The binder covers a surface near the N-terminus of a bacterial Uma2 family endonuclease: an exposed strand edge, the hydrophobic side chains beside it, and the loop leading into it. All structures and binding effects described here are computed predictions rather than measurements.

Target sequence: MLTVSPERIQLPPGSTVTLHYQTWDDYETLLTSRRDDAAIKIRFNAHTQQISIMAPMAGHGRRIDTLVDLVKALLRHQGRDWDSSHPVTLKRLREAGAEPNACFYIQNWQAVLGKERIDLATDPPPDLAIEMDLTSATDLEVYETLAVPEVWIYRQGQLMLYILTESGYDDRPTSLALPTVDVKALLPQYVERAWAAGSSVALREFEQHL

Starting minibinder, 76 residues: MVKFIFIFPDLDLKITEKNAEEILELLEKYPDSELDFVEGDARLIIVDEDEGEITDELLQEADDLAFKVYDALNKK

Predicted complex (target, then binder):
Amino acid sequence: MLTVSPERIQLPPGSTVTLHYQTWDDYETLLTSRRDDAAIKIRFNAHTQQISIMAPMAGHGRRIDTLVDLVKALLRHQGRDWDSSHPVTLKRLREAGAEPNACFYIQNWQAVLGKERIDLATDPPPDLAIEMDLTSATDLEVYETLAVPEVWIYRQGQLMLYILTESGYDDRPTSLALPTVDVKALLPQYVERAWAAGSSVALREFEQHL
Amino acid sequence: MVKFIFIFPDLDLKITEKNAEEILELLEKYPDSELDFVEGDARLIIVDEDEGEITDELLQEADDLAFKVYDALNKK
């Protein structure tokens, strides 16, 4: 059983370490040991008995901030309600845990209002989770267990939209959460514009485009 | 047996004449370890046959080794 604070583990930026033969109790202990403001992300999958620890990649914090702001700008433009959180820990008791860069409750935006902690054994999942640090579709198995309907992966200037089906996640061209806008084509342009020219510049341009 | 899998998602990492000997020396303690490349990412697998569980000390040692391998891979 690990007793050291996970912040003492220094990984190269964007790197992941996977620990085998771990239990839910090992995962809970590790989460409790981590400081609330720690940047590392921790995942658990009971099926594989694995804990994964990931160090953030440089620049991902600014890109996720922009991407979240763009989603919010779209929702505001469409007159839609939402509640969002970043960072967030999503758990299904004894089955899985993940920490997406952001999540959005849109269809069910009131479902977790006022809750300091979300427990997917009793709470519905967010409609959308956004990840910048997943490297393949196989990394999505944890989100299948958490039953999140839509997961976005943003990597290398490209946005992938994964929608949960009976057979797992499918890569789709159109978002369920934001179906009237080609977010896959549109949002990466402004995320990378913000990186190059500044957040306020890109957001102003985006809002004028809507 | 305990097993650590480190994924380094930096597409510029590679084994060269300059870093190969250093990497081999770093991995001598773990003869069952592997370093390969999967979809452009470097993957370091560290295996300790003699350990029955992952401890704080073992994880720290594996992490320190992973950092050194990562640094060596960045040498051109």

The binder's first strand pairs with target T16 and T18 through backbone hydrogen bonds, while its second helix lies along the target from L2 to P12. Each step makes one replacement in the parent sequence, meaning the best design so far.

How does P9T fare against the target compared with the parent sequence? It is predicted to fare worse. Binder P9 sits in the loop after the first strand, against target G14, and with threonine there no reliable binding arrangement emerges. Proline restricts the backbone and may hold this loop in shape, so P9 stays.

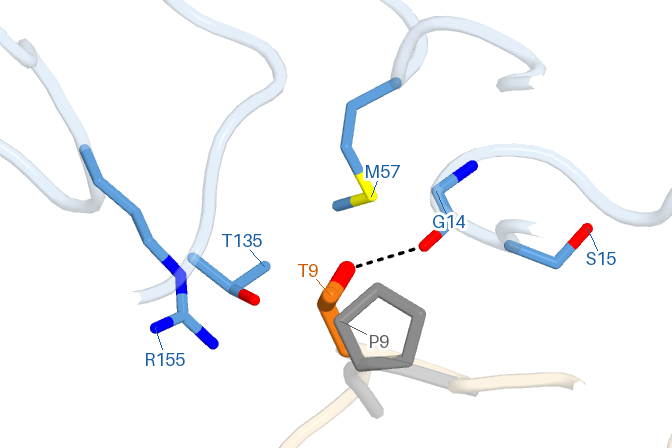
P9T, with the old side chain in gray, the new one in orange, and target G14, S15, M57, T135 and R155 in blue. Dashes in these pictures mark polar contacts in a single prediction; the description keeps to bonds found in a majority of the models.

Does F67K improve or worsen predicted binding? It worsens it. From the second helix, binder F67 rests against target Q10, L11 and P12, whereas the lysine variant cannot be placed with confidence. A flexible, charged chain is probably a poor substitute for an aromatic ring on this largely nonpolar patch, and F67 is retained.

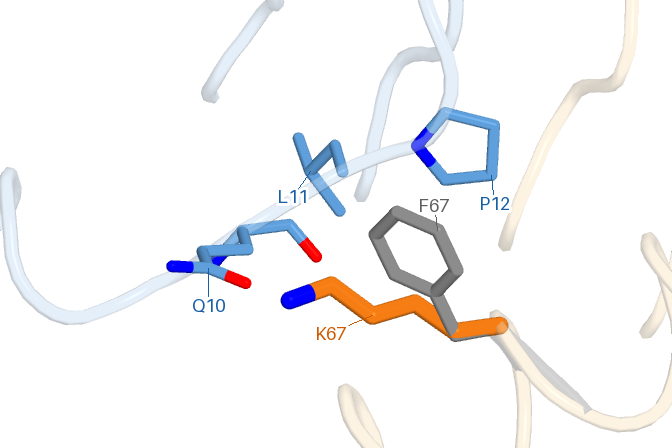
F67K, overlaid on the parent's pose, with target Q10, L11 and P12.

Should I7T be considered a downgrade? No, it is a large predicted upgrade and enters the parent sequence. In the first strand, either residue makes a backbone hydrogen bond with target T16. Elsewhere, binder M1, L11 and I54 gain contacts with target Y21, R155 and L2, respectively, while binder D56 loses its packing and hydrogen bonds with target T3. Threonine keeps the branched shape that suits strands and may be more comfortable near polar neighbors, though the unchanged local contact does not explain so large a gain.

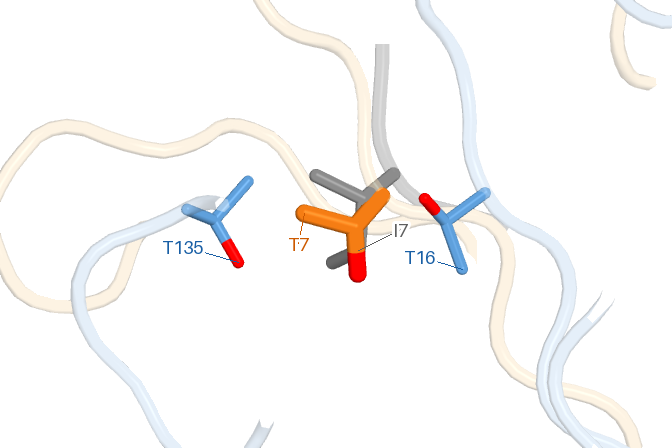
I7T beside target T16 and T135.

In which direction does A66E push predicted binding? Sharply downward, so alanine stays. Binder A66, in the second helix, only grazes target P12, yet the glutamate variant has no dependable placement. A longer, charged side chain may crowd the patch where its neighbors F67 and Y70 meet that proline.

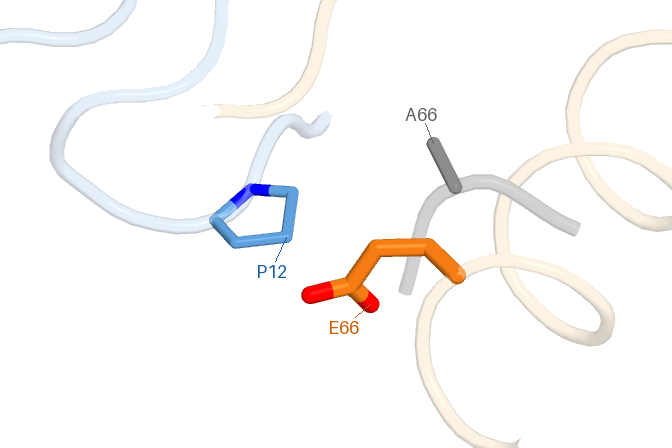
A66E beside target P12.

What does F4Q do to the modelled strength of the complex? It weakens it greatly and is discarded. Binder F4 extends from the first strand onto target V17 and L19; with glutamine, the binder's position becomes uncertain. The likely cost is the loss of hydrophobic cover over these side chains, which a polar amide cannot supply.

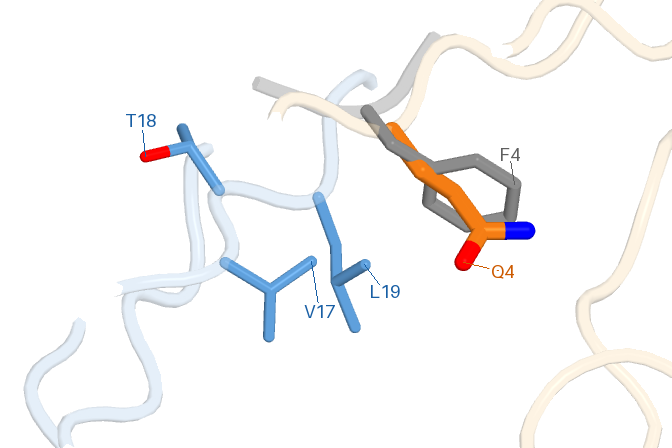
F4Q with target V17, T18 and L19.

Should L11F be a priority when choosing binders to make? No, expected binding falls, and leucine remains. Both residues in this binder loop lie against target R155 and Q156, so the larger ring finds no new partner. Binder D63 also loses a hydrogen bond to the backbone of target L11, which may reflect a small shift in the overall fit.

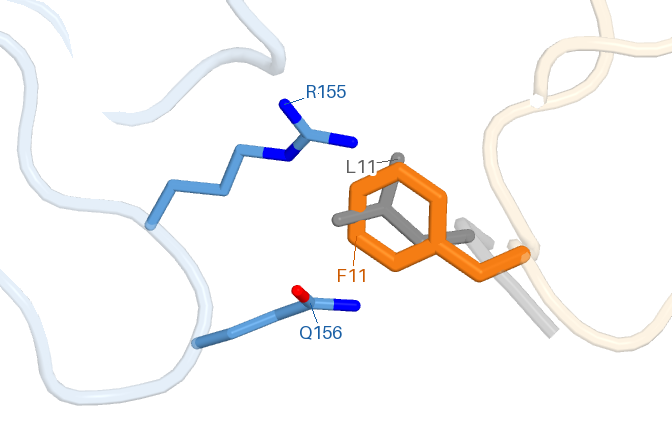
Binder L11F with target R155 and Q156.

How does the E39M variant compare with the parent sequence? It does worse in the prediction and is set aside. Binder E39, in a loop, just brushes target S136, and methionine finds no lasting contact. Binder D56 gains a hydrogen bond to the backbone of target T3, but binder I5 and L11 lose contact with target H20 and R155, respectively. Trading a charge for a nonpolar group with nothing to cover plausibly offers little, although the cause of the decline is unclear.

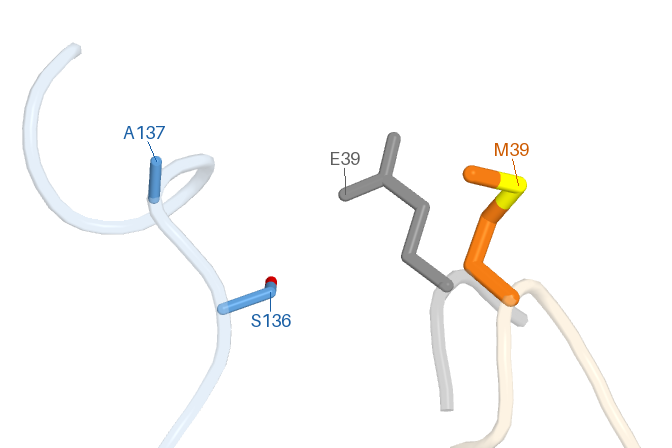
E39M with target S136 and A137.

Does D41L help or hurt computed binding? It hurts it badly, so aspartate is kept. Binder D41, in the third strand, forms a salt bridge with target R155. Leucine cannot pair with that positive charge, and the variant settles into no convincing pose, suggesting that the bridge anchors this side of the interface.

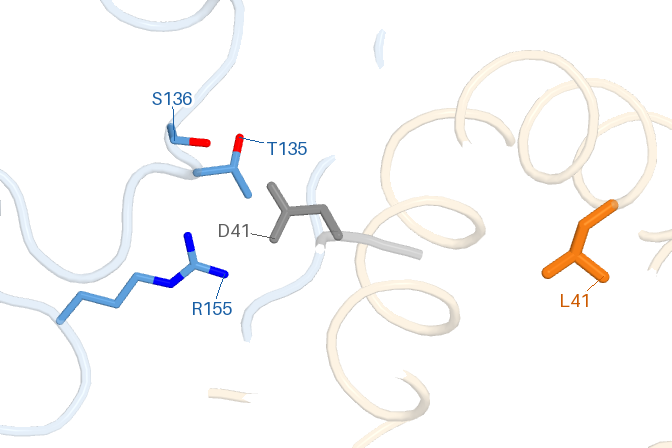
D41L, overlaid on the parent's pose, with target T135, S136 and R155.

Is P9D a downgrade from the parent sequence? Yes, a large one by prediction, and it is dropped. In the parent, binder P9 touches target G14 and S15 and makes a backbone hydrogen bond to target R155. Aspartate contacts target G14 and T135, bonds backbone to backbone with G14, and forms a salt bridge with R155, while binder L11 loses touch with that arginine. These attractive-looking contacts do not account for the result. Since threonine also falls short here, proline's constraint on the loop may matter more than added polar bonds.

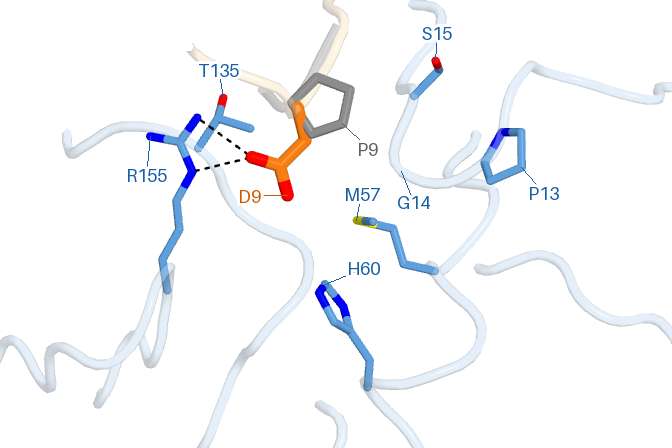
P9D with target P13, G14, S15, M57, H60, T135 and R155.

Which way does L59N move predicted affinity? Steeply down, leaving the parent sequence unchanged. Binder L59, in the second helix, nestles against target V4 and I9, and the asparagine variant yields no trustworthy pose. Its shorter, polar side chain presumably cannot fill this hydrophobic space.

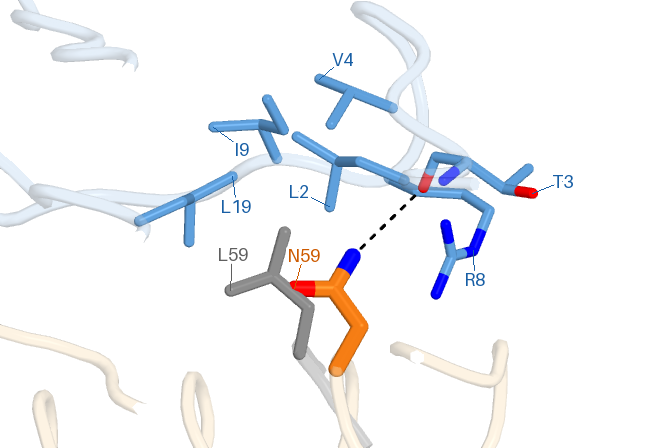
L59N with target L2, T3, V4, R8, I9 and L19.

What effect does L59I have on the strength of the complex? It is predicted to weaken it, so L59 stays. Isoleucine still reaches target V4 and I9, but binder L11 loses contact with target R155, and binder D63 loses its hydrogen bond to the backbone of target L11. Together with L59N, this suggests that the site needs leucine's shape as well as its hydrophobicity. Isoleucine branches closer to the backbone and is generally less at home in a helix.

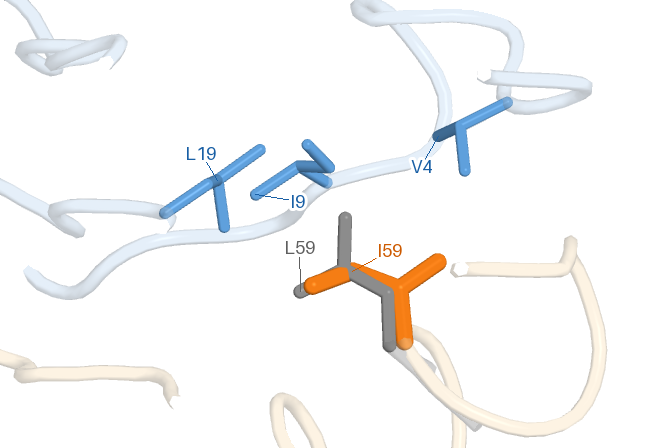
L59I with target V4, I9 and L19.

Does I5V deserve priority among binders to make? Yes, predicted binding rises, and valine joins the parent sequence. This first-strand position keeps its backbone hydrogen bond with target T18 and its packing against target H20, while binder L11 loses contact with target Q156. Valine preserves the strand-friendly branching with less bulk, but the contacts leave the gain unexplained.

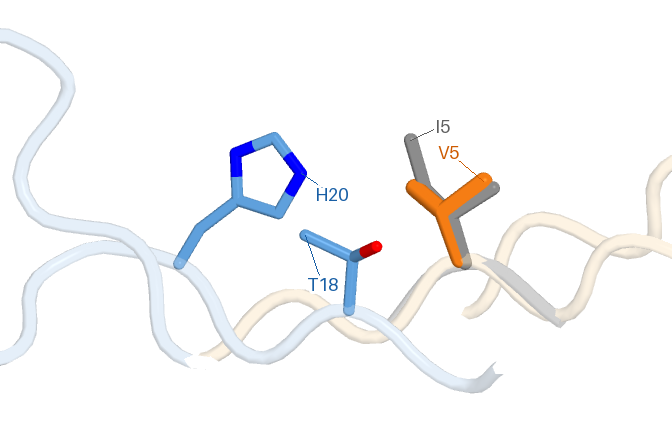
I5V beside target T18 and H20.

How does D63Q fare against the target? Better than the parent sequence, by prediction, and it is carried forward. In the second helix, binder D63 touches target Q10 and hydrogen bonds to its backbone. Glutamine keeps both interactions and adds a bond to the backbone of target R8, plausibly because its amide reaches farther and can donate as well as accept hydrogen bonds. Binder E53 also gains packing with target M1 and a hydrogen bond to target T3, while binder I54 pairs its backbone with target M1.

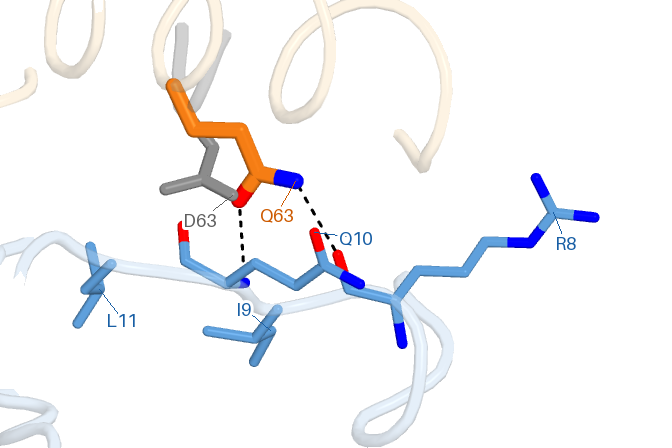
D63Q with target R8, I9, Q10 and L11.

Does M1L improve or worsen modelled binding? Neither; it looks neutral, and methionine stays. At the binder's N-terminus, both side chains lean on target Y21, so either nonpolar group seems adequate. Binder L11 loses its contact with target R155 at no evident cost, a reason not to blame earlier declines on that loss alone.

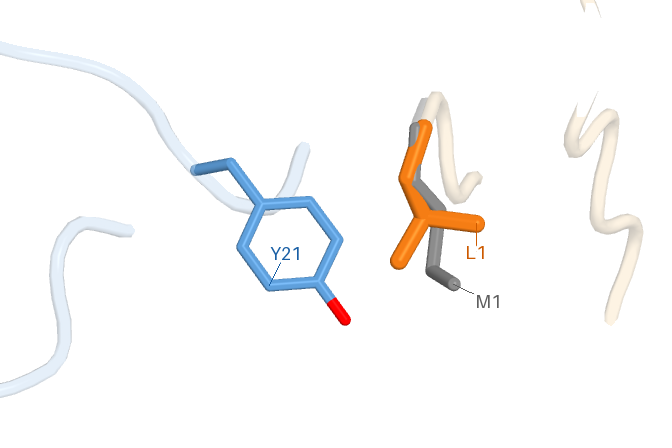
Binder M1L beside target Y21.

Should R43L count as a downgrade? No, it is predicted to be essentially a lateral move, and the parent sequence keeps arginine. Neither residue at this third-strand position makes sustained contact with the target, which probably explains the indifference. The contact between binder L11 and target R155 again disappears.

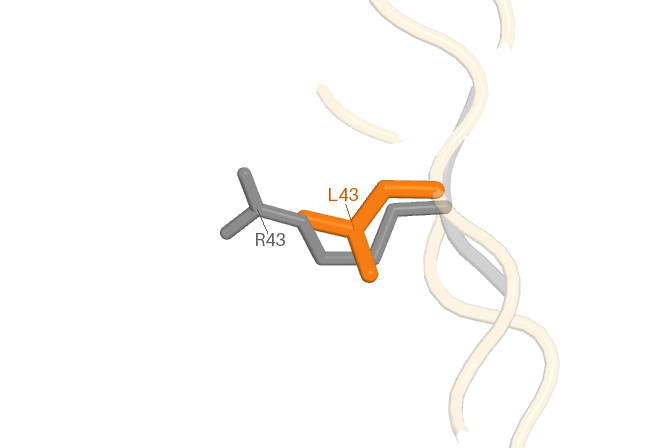
R43L, with no target residue close enough to be drawn.

The best design overall carries I7T, I5V and D63Q. It is predicted to bind far better than the start, with a confidently modelled interface.

Final sequence: MVKFVFTFPDLDLKITEKNAEEILELLEKYPDSELDFVEGDARLIIVDEDEGEITDELLQEAQDLAFKVYDALNKK

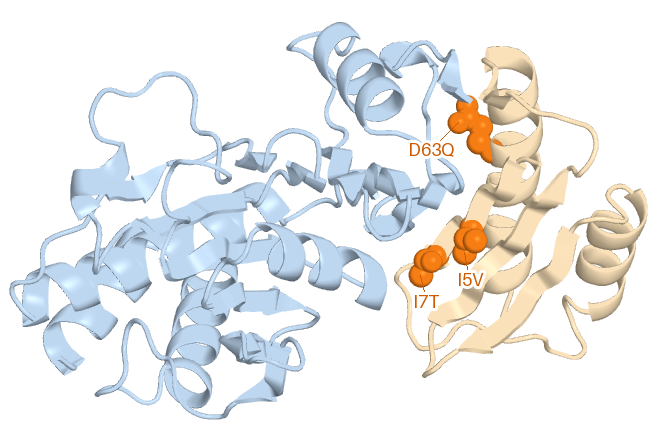
The whole final complex, with the target in pale blue, the binder in pale orange, and the side chains that differ from the start as orange spheres.

Against this target, the predictions favor a binder strand whose positions 3, 5 and 7 pair with the backbone of target H20, T18 and T16. Compact branched residues, valine at 5 and threonine at 7, are preferred to isoleucine. Hydrophobic packing flanks this pairing: binder F4 covers target V17 and L19, binder L59 fits target V4 and I9, and binder F67 covers target Q10 through P12. Binder F6, F8 and Y70 extend that surface, although no step tests them.

Around this core, the predictions favor proline at binder position 9, an acidic residue at 41 facing target R155, and glutamine at 63 reaching the target's backbone. Binder positions 1 and 43 tolerate leucine. The changes they disfavor are polar or charged replacements at 4, 59 and 67, isoleucine at 59, glutamate in place of the small A66, phenylalanine at 11, methionine at 39, and giving up P9 or D41.